The target was a DNA transformation protein, or possibly one domain of it.

Target sequence: MPAIKAFLEHVLEKLTSLGPVTGRSMFGGFGVFHDEEMFGLISNDVLYLKADDSNREDYLSRGSSQYKPMPYFRVPDDVFENSEDLSRWAQKSVAIAHAPPKKKK

Starting nanobody (VHH) sequence: QVQLQESGGGLVQPGGSLRLSCAASGFTGQIYISSWVRQAPGEGREWVSFIMERTGVTYYADSVKGRFTIARDNVKNTLYLLMDSLKSDDTAVYYCAKHVLNRLGTGEDYWGQGTQVTVSS

Computed backbone of the complex, before any changes:
């Protein structure tokens, strides 16, 4: 199911405290960017945020699904609904998105 | 004008290998994401692999990890999917898909017409 623009605008509103956050149509959904780095995506009106080894367990322990094969995980409903929690989780994803890429072995 | 042309599909035995190619032409914007997507009969599309063009970082579906490799040749403007240890479950039409940033900063999606891969003994 494609995401709708109203949901994107809602997400961007919740994340204004992170600085320059924008959305861009991609493959029937939206990519969510901070200063040209993609830290999230929206598919079927579900927000997914980028994770790595530092925060993946926060999502897995809540039963969040991954937007496979990309390293983006569904934001739990209680986190999404609490703007302070959402900002805190999203800030970690922004930091991950700006970090230099790691080589896979 | 913009064209993505897949090739390299065919009939192969289980355990075999194939290399898919996606030749790109006519792009005037910056390619941001290149990807392979597959669709088996009666099923939805499945993202197989992505490459983030700026960084070269790659991602693979769990079902193909360790068996498939996405690669690019920027001189030839060609994207590849190297498929090893093929299984019957890999039977599908494989599409090349690219997300491109035009000069106005808006994104556009392009899809090829697909190439059939059939894994059968």
């Amino acid at each position: 199911m494609p995401a709708i623009k109203a949901f994107l605008e809602h997400v961007l509103e919740k994340l204004t405290s992170l600085g320059p956050v924008t959305g861009r149509s991609m493959f029937g959904g939206f990519g969510v960017f901070h200063d040209e780095e993609m830290f999230g995506l929206i598919s079927n009106d579900v927000l997914y945020l980028k994770a790595d080894d530092s925060n993946r367990e926060d999502y897995l322990s809540r039963g969040s699904s991954q937007y496979k094969p990309m390293p983006y995980f569904r934001v739990p409903d209680d986190v999404f609904e609490n703007s302070e929690d959402l900002s805190r989780w999203a800030q970690k994803s922004v930091a991950i998105a700006h970090a230099p890429p790691k080589k896979k072995k | 004008q913009v064209q993505l042309q897949e090739s390299g599909g065919g009939l192969v035995q289980p355990g075999g290998s194939l290399r898919l190619s996606c030749a790109a032409s006519g792009f005037t914007g910056q390619i941001y994401i290149s990807s392979w997507v597959r669709q088996a009969p009666g099923e939805g599309r499945e993202w197989v692999s992505f490459i983030m063009e700026r960084t070269g970082v790659t991602y693979y579906a769990d079902s193909v990890k360790g068996r498939f490799t996405i690669a690019r040749d920027n001189v030839k403007n060609t994207l590849y999917l190297l498929m090893d240890s093929l299984k019957s479950d890999d039977t599908a039409v494989y599409y090349c898909a690219k997300h491109v940033l035009n000069r106005l900063g808006t994104g556009e999606d392009y899809w090829g017409q697909g190439t059939q891969v059939t894994v059968s003994s």

The site on the target combined nonpolar side chains (Met26, Phe27, Phe33, Met38 and the stretch from Pro69 to Tyr72) with charged ones such as Arg24, Glu37 and Lys50, mostly on strands and loops. All structures and binding effects described here were computed, and only experiments could confirm them. Residues are numbered sequentially along each chain, not by an antibody scheme.

Every swap was made in the binder, and each mutant was compared with the reference, the best design up to that point. The first reference was the starting nanobody, which could not be placed reliably on the target.

With Phe50Ser in CDR2 and Gly105Asp and Asp109Asn in CDR3, predicted affinity fell. The swaps removed an aromatic ring, replaced a flexible glycine and moved a negative charge, but neither design had a dependable pose to explain the loss.

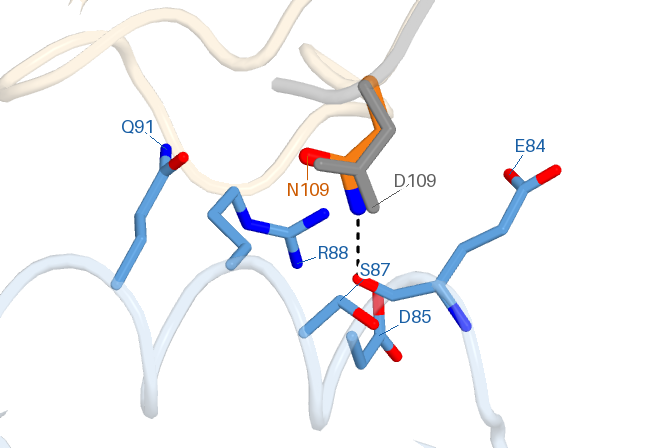
Asp109Asn is shown with target Glu84, Asp85 and Arg88, the old binder laid onto the new pose (in close-ups, old side chains are gray, new ones orange and target residues blue). The close-ups each come from a single predicted structure, whose polar contacts are dashed; the discussion ignores those that don't recur across predictions.

Val57Glu, in CDR2, raised predicted affinity and became the reference. The glutamate formed a salt bridge with target Lys50, a pairing unavailable to valine that probably helped settle the binder in place.

Combining Tyr32Gln, Thr55Ser and Asp109Asn lowered predicted affinity sharply and left the pose uncertain. In the reference, binder Tyr32 of CDR1 lay against target Phe33 and Met38 and hydrogen-bonded to the Met38 backbone. Binder Asp109 met target Met26 and Phe27, bonding to the latter's backbone, while binder Thr55 only grazed target Pro101. The swaps at 32 and 109 therefore seemed the likelier causes.

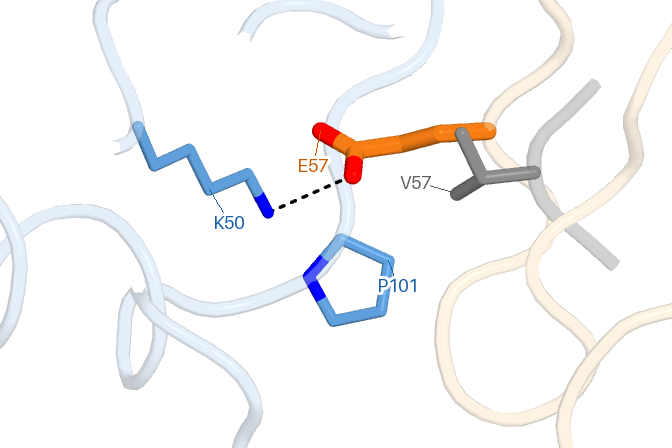
Val57Glu is shown with target Lys50 and Pro101.



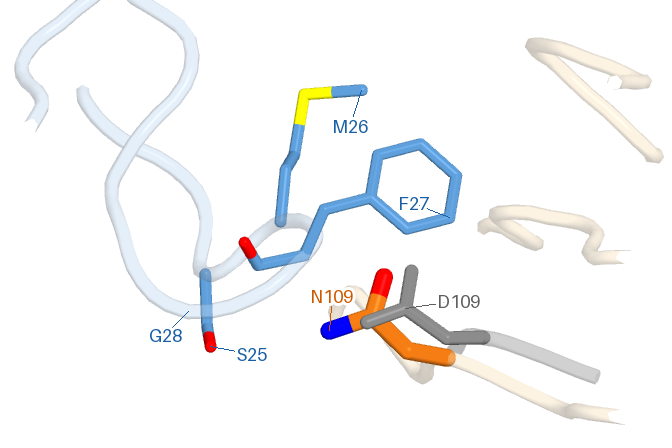
Asp109Asn is shown with target Ser25 through Gly28.

Asp109Glu alone caused a steep fall in predicted affinity, and no reliable pose remained. The charge was unchanged, so the extra methylene presumably fitted poorly beside target Met26 and Phe27. Even a conservative swap can upset a hydrogen bond that depends on reach.

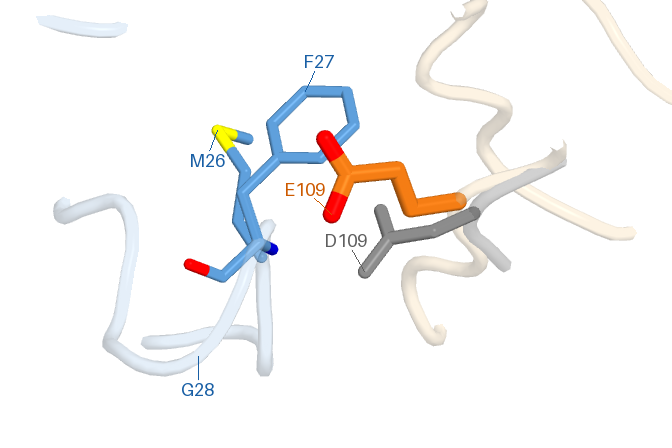
Asp109Glu is laid onto the earlier design's pose, with target Met26, Phe27 and Gly28.

Predicted affinity dropped heavily with Phe50Leu, Glu57Arg and Tyr59Met, and the binder's placement became unclear. Binder Phe50 had rested on target Pro69 and Met70, and binder Tyr59 on Pro69 and Pro71. Both rings were removed, and the charge facing target Lys50 was reversed; any of these changes could have hurt.

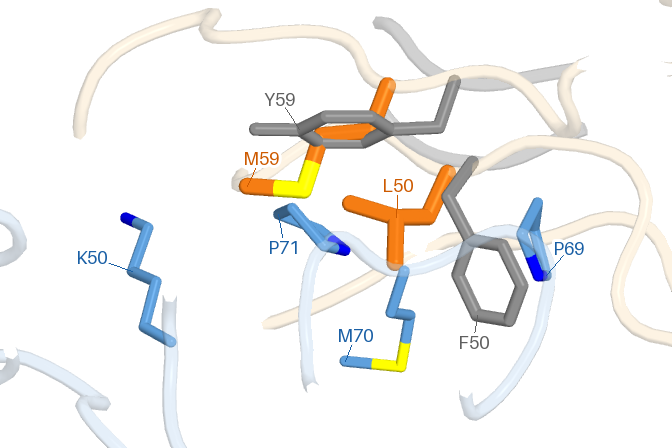
Tyr59Met and Phe50Leu are shown with target Lys50 and Pro69 through Pro71.

The mutant carrying Ile33Arg, Ala97Tyr and Leu101Phe fell far below the reference in predicted affinity. The original residues had touched target Met26, Phe27 and Arg24, respectively. Each replacement was larger, so crowding was plausible, though there was no trustworthy pose to check.

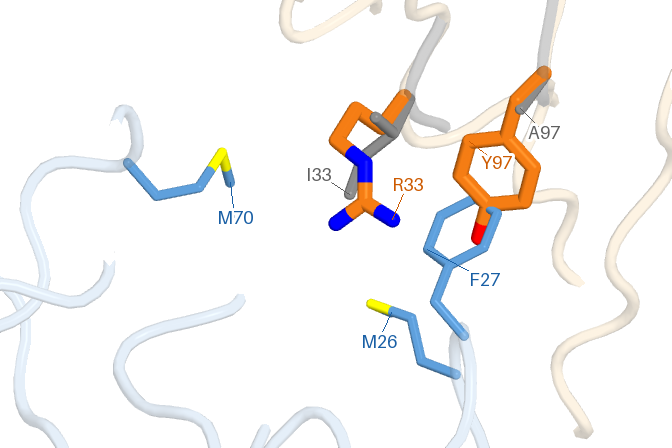
Ile33Arg and Ala97Tyr are laid onto the earlier design's pose, with target Met26, Phe27 and Met70.

His99Ser, Arg103Lys and Asp109Glu together lowered predicted affinity and left the pose unresolved. Binder His99, like Asp109, had leaned on target Met26 and Phe27, whereas binder Arg103 had no stable partner. The contacts did not explain why this loss was smaller than with Asp109Glu alone.

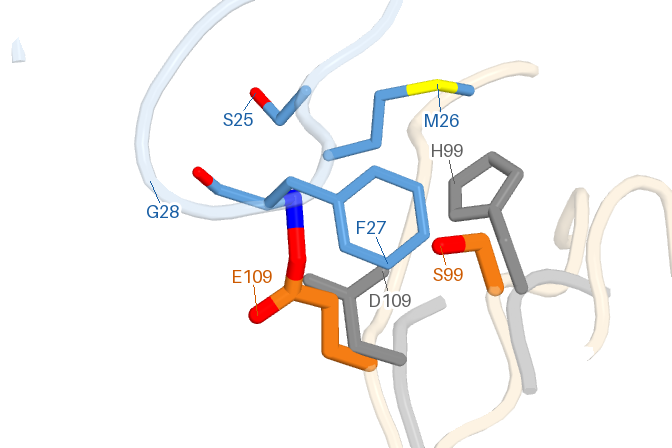
Asp109Glu and His99Ser are shown with target Ser25 through Gly28.

Ile33Val, Phe50Tyr and Thr55Ser brought a large fall in predicted affinity, with no convincing placement. Trimming the side chain beside target Met26, or adding a hydroxyl near target Pro69 and Met70, may have spoiled a close nonpolar fit.

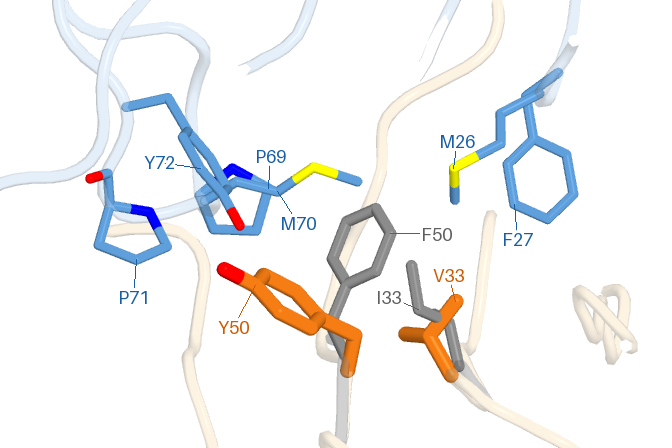
Phe50Tyr and Ile33Val are shown with target Met26, Phe27 and Pro69 through Tyr72.

Tyr59Ile left predicted affinity about level and was not kept. Tyrosine had covered target Pro69 and Pro71, while isoleucine covered Pro69 and Met70, apparently an even trade.

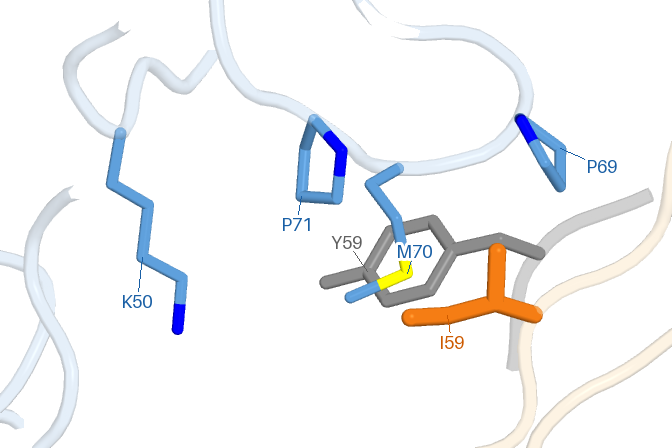
Tyr59Ile is shown with target Lys50 and Pro69 through Pro71.

With Tyr32Phe, Leu101Tyr and Asp109Glu, predicted affinity fell steeply and the pose became doubtful. Phenylalanine lacked the hydroxyl that had presumably bonded to the backbone of target Met38. However, Asp109Glu had been very costly by itself, so the other swaps could not be judged.

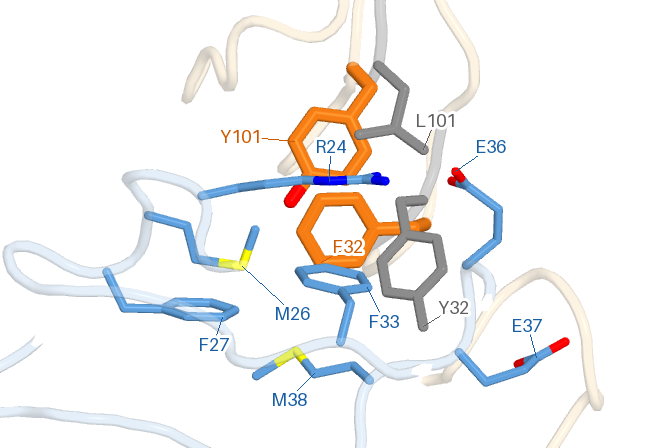
Tyr32Phe and Leu101Tyr are shown with target residues including Arg24, Phe33 and Met38.

Met52Phe, in CDR2, raised predicted affinity greatly and joined Val57Glu in the reference. Methionine had only brushed target Met70, whereas the ring packed against Met70, Pro71 and Tyr72, a surface well suited to a flat aromatic group. New hydrogen bonds also linked binder Tyr32 to target Glu37, and binder Arg54 to the backbone of target Ala97 and Ala99, suggesting a better seating overall.

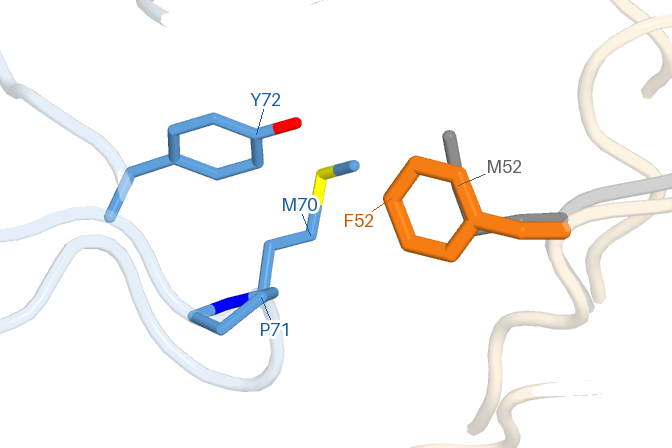
Met52Phe is shown with target Met70, Pro71 and Tyr72.

Ala97Val, Leu101Tyr and Asn102Ser, all in CDR3, raised predicted affinity and were carried forward together. Binder Leu101 had by then been resting on target Phe33, and tyrosine spanned Arg24 and Glu36 as well. Binder Ser102 made a backbone hydrogen bond to target Arg24, where asparagine had made no lasting contact. Target Phe27 changed partners, losing binder residues 97, 109 and 111 as packing neighbors and gaining Ile33 and Phe50. No single swap could be given the credit.

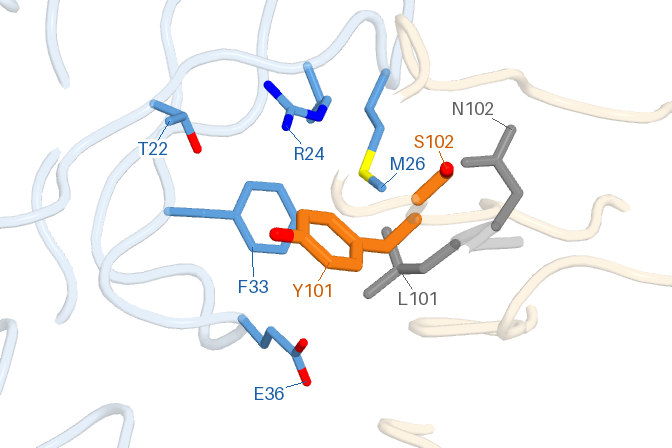
Leu101Tyr and Asn102Ser are shown with target residues including Arg24, Phe33 and Glu36.

Phe52Met, Tyr59Leu and Thr106Glu sent predicted affinity far down and left no dependable pose. The mutant gave up both rings that had flanked target Pro71. It also altered binder Thr106, whose backbone had hydrogen-bonded to that of target Ser25.

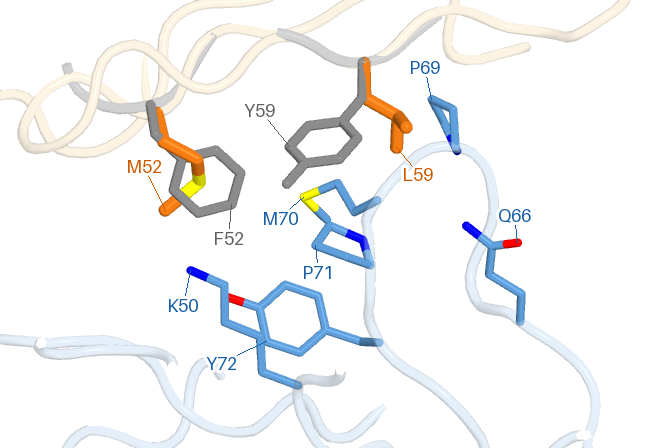
Tyr59Leu and Phe52Met are laid onto the earlier design's pose, with target residues including Pro69 through Tyr72.

Tyr59Leu by itself lowered predicted affinity sharply, and the placement was again uncertain. Losing the ring over target Pro69 and Pro71 was an incomplete explanation, since isoleucine had been tolerated earlier. Leucine's different branching, or the changes in the reference since then, may have mattered.

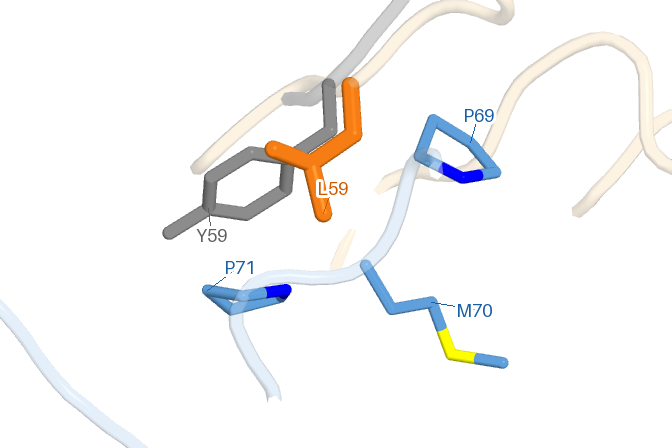
Tyr59Leu is shown with target Pro69, Met70 and Pro71.

Predicted affinity fell a long way with Tyr32Phe, Arg103Leu and Asp109Glu. Binder Phe32 still lay against target Phe33 and Met38 but lost the hydrogen bonds to Glu37 and the Met38 backbone. Position 103 lost its backbone bond to target Arg24, while binder Glu109 kept the bond to target Phe27 but left Met26. The remaining packing apparently could not offset these losses.

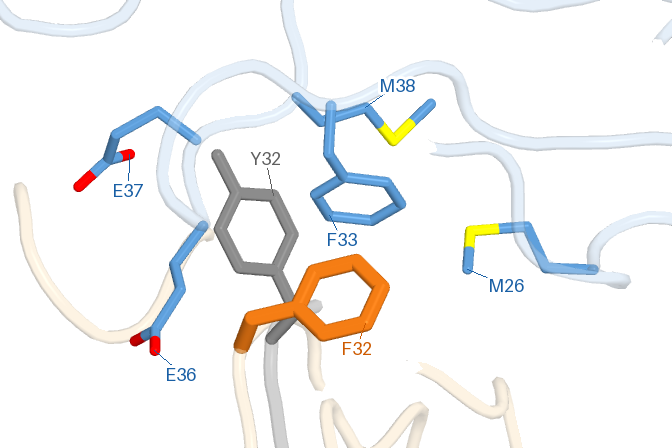
Tyr32Phe is shown with target residues including Phe33, Glu37 and Met38.

Arg54Asn, in CDR2, produced a large drop in predicted affinity. Arginine had formed a salt bridge with target Glu37 while reaching the backbone of target Ala97 and Ala99. The shorter, neutral asparagine only hydrogen-bonded to Glu37, and binder Tyr32 lost its hold on that residue too. Both charge and length probably counted.

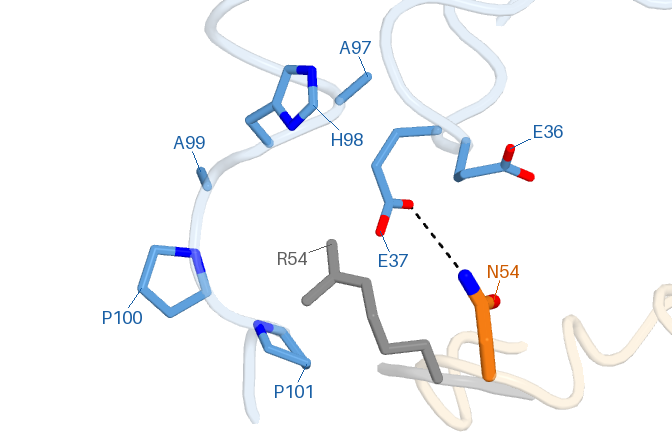
Arg54Asn is shown with target Glu36, Glu37 and Ala97 through Pro101.

With Leu104Gln, in CDR3, predicted affinity fell. Leucine had made only glancing contact with target Arg24, and glutamine found no steady partner. Packing shifted elsewhere, including binder Phe50 leaving target Phe27, but the contacts offered no clear cause.

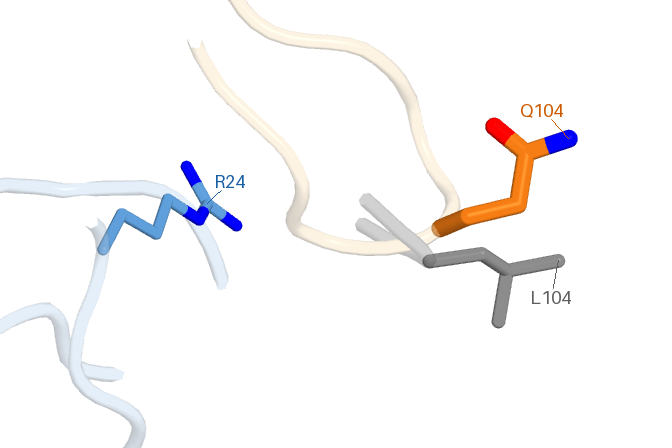
Leu104Gln is shown with target Arg24.

His99Trp left predicted affinity essentially unchanged, so the reference stood. Histidine had touched target Phe27; tryptophan also reached Arg24, Met26 and Phe33 and hydrogen-bonded to the Ser25 backbone. Other packing appeared elsewhere, although binder Phe50 parted from target Phe27. More contact did not by itself make a better design.

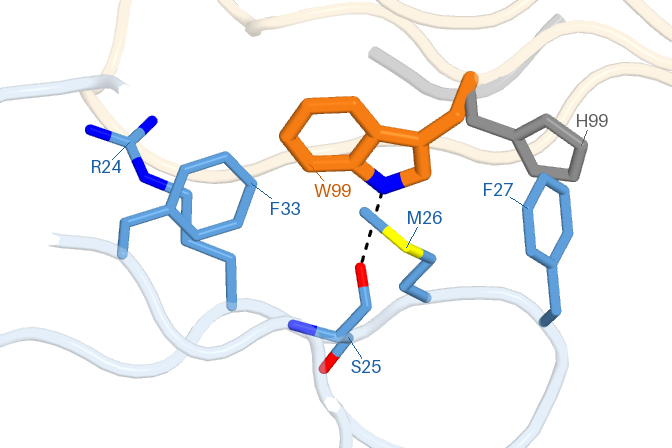
His99Trp is shown with target Arg24 through Phe27 and Phe33.

The best design overall carried Met52Phe, Val57Glu, Ala97Val, Leu101Tyr and Asn102Ser. Its predicted affinity was far above that of the start, and its interface was modelled with confidence.

Final sequence: QVQLQESGGGLVQPGGSLRLSCAASGFTGQIYISSWVRQAPGEGREWVSFIFERTGETYYADSVKGRFTIARDNVKNTLYLLMDSLKSDDTAVYYCVKHVYSRLGTGEDYWGQGTQVTVSS

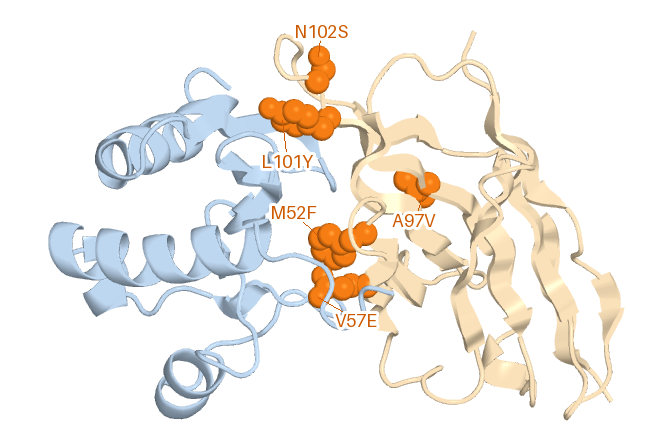
The whole final complex is shown with the target pale blue, the binder pale orange and side chains that differ from the start as orange spheres.

The predictions favored a binder with aromatic rings against the target's Pro69 to Tyr72 stretch, most clearly Phe52, supported by Phe50 and Tyr59. Around target Glu37 they favored the long, positive Arg54 and, on less direct evidence, the hydroxyl-bearing Tyr32. Target Phe27 was surrounded by binder Ile33, Trp47, Phe50 and His99, with the short Asp109 bonding to its backbone. Binder Tyr101 covered target Arg24, Phe33 and Glu36, while the neighboring CDR3 backbone bonded to target Arg24 and Ser25. Acidic residues appeared to suit the target's lysines: binder Asp62 paired with Lys68, and Glu57 helped when introduced, although its bridge to Lys50 was not among the final contacts.

The predictions disfavored lengthening binder Asp109, replacing Arg54 with a short neutral residue, and placing leucine at 59 or glutamine at 104. Every mutant that altered Tyr32, Ile33 or Phe50 also fared worse, though always alongside other swaps.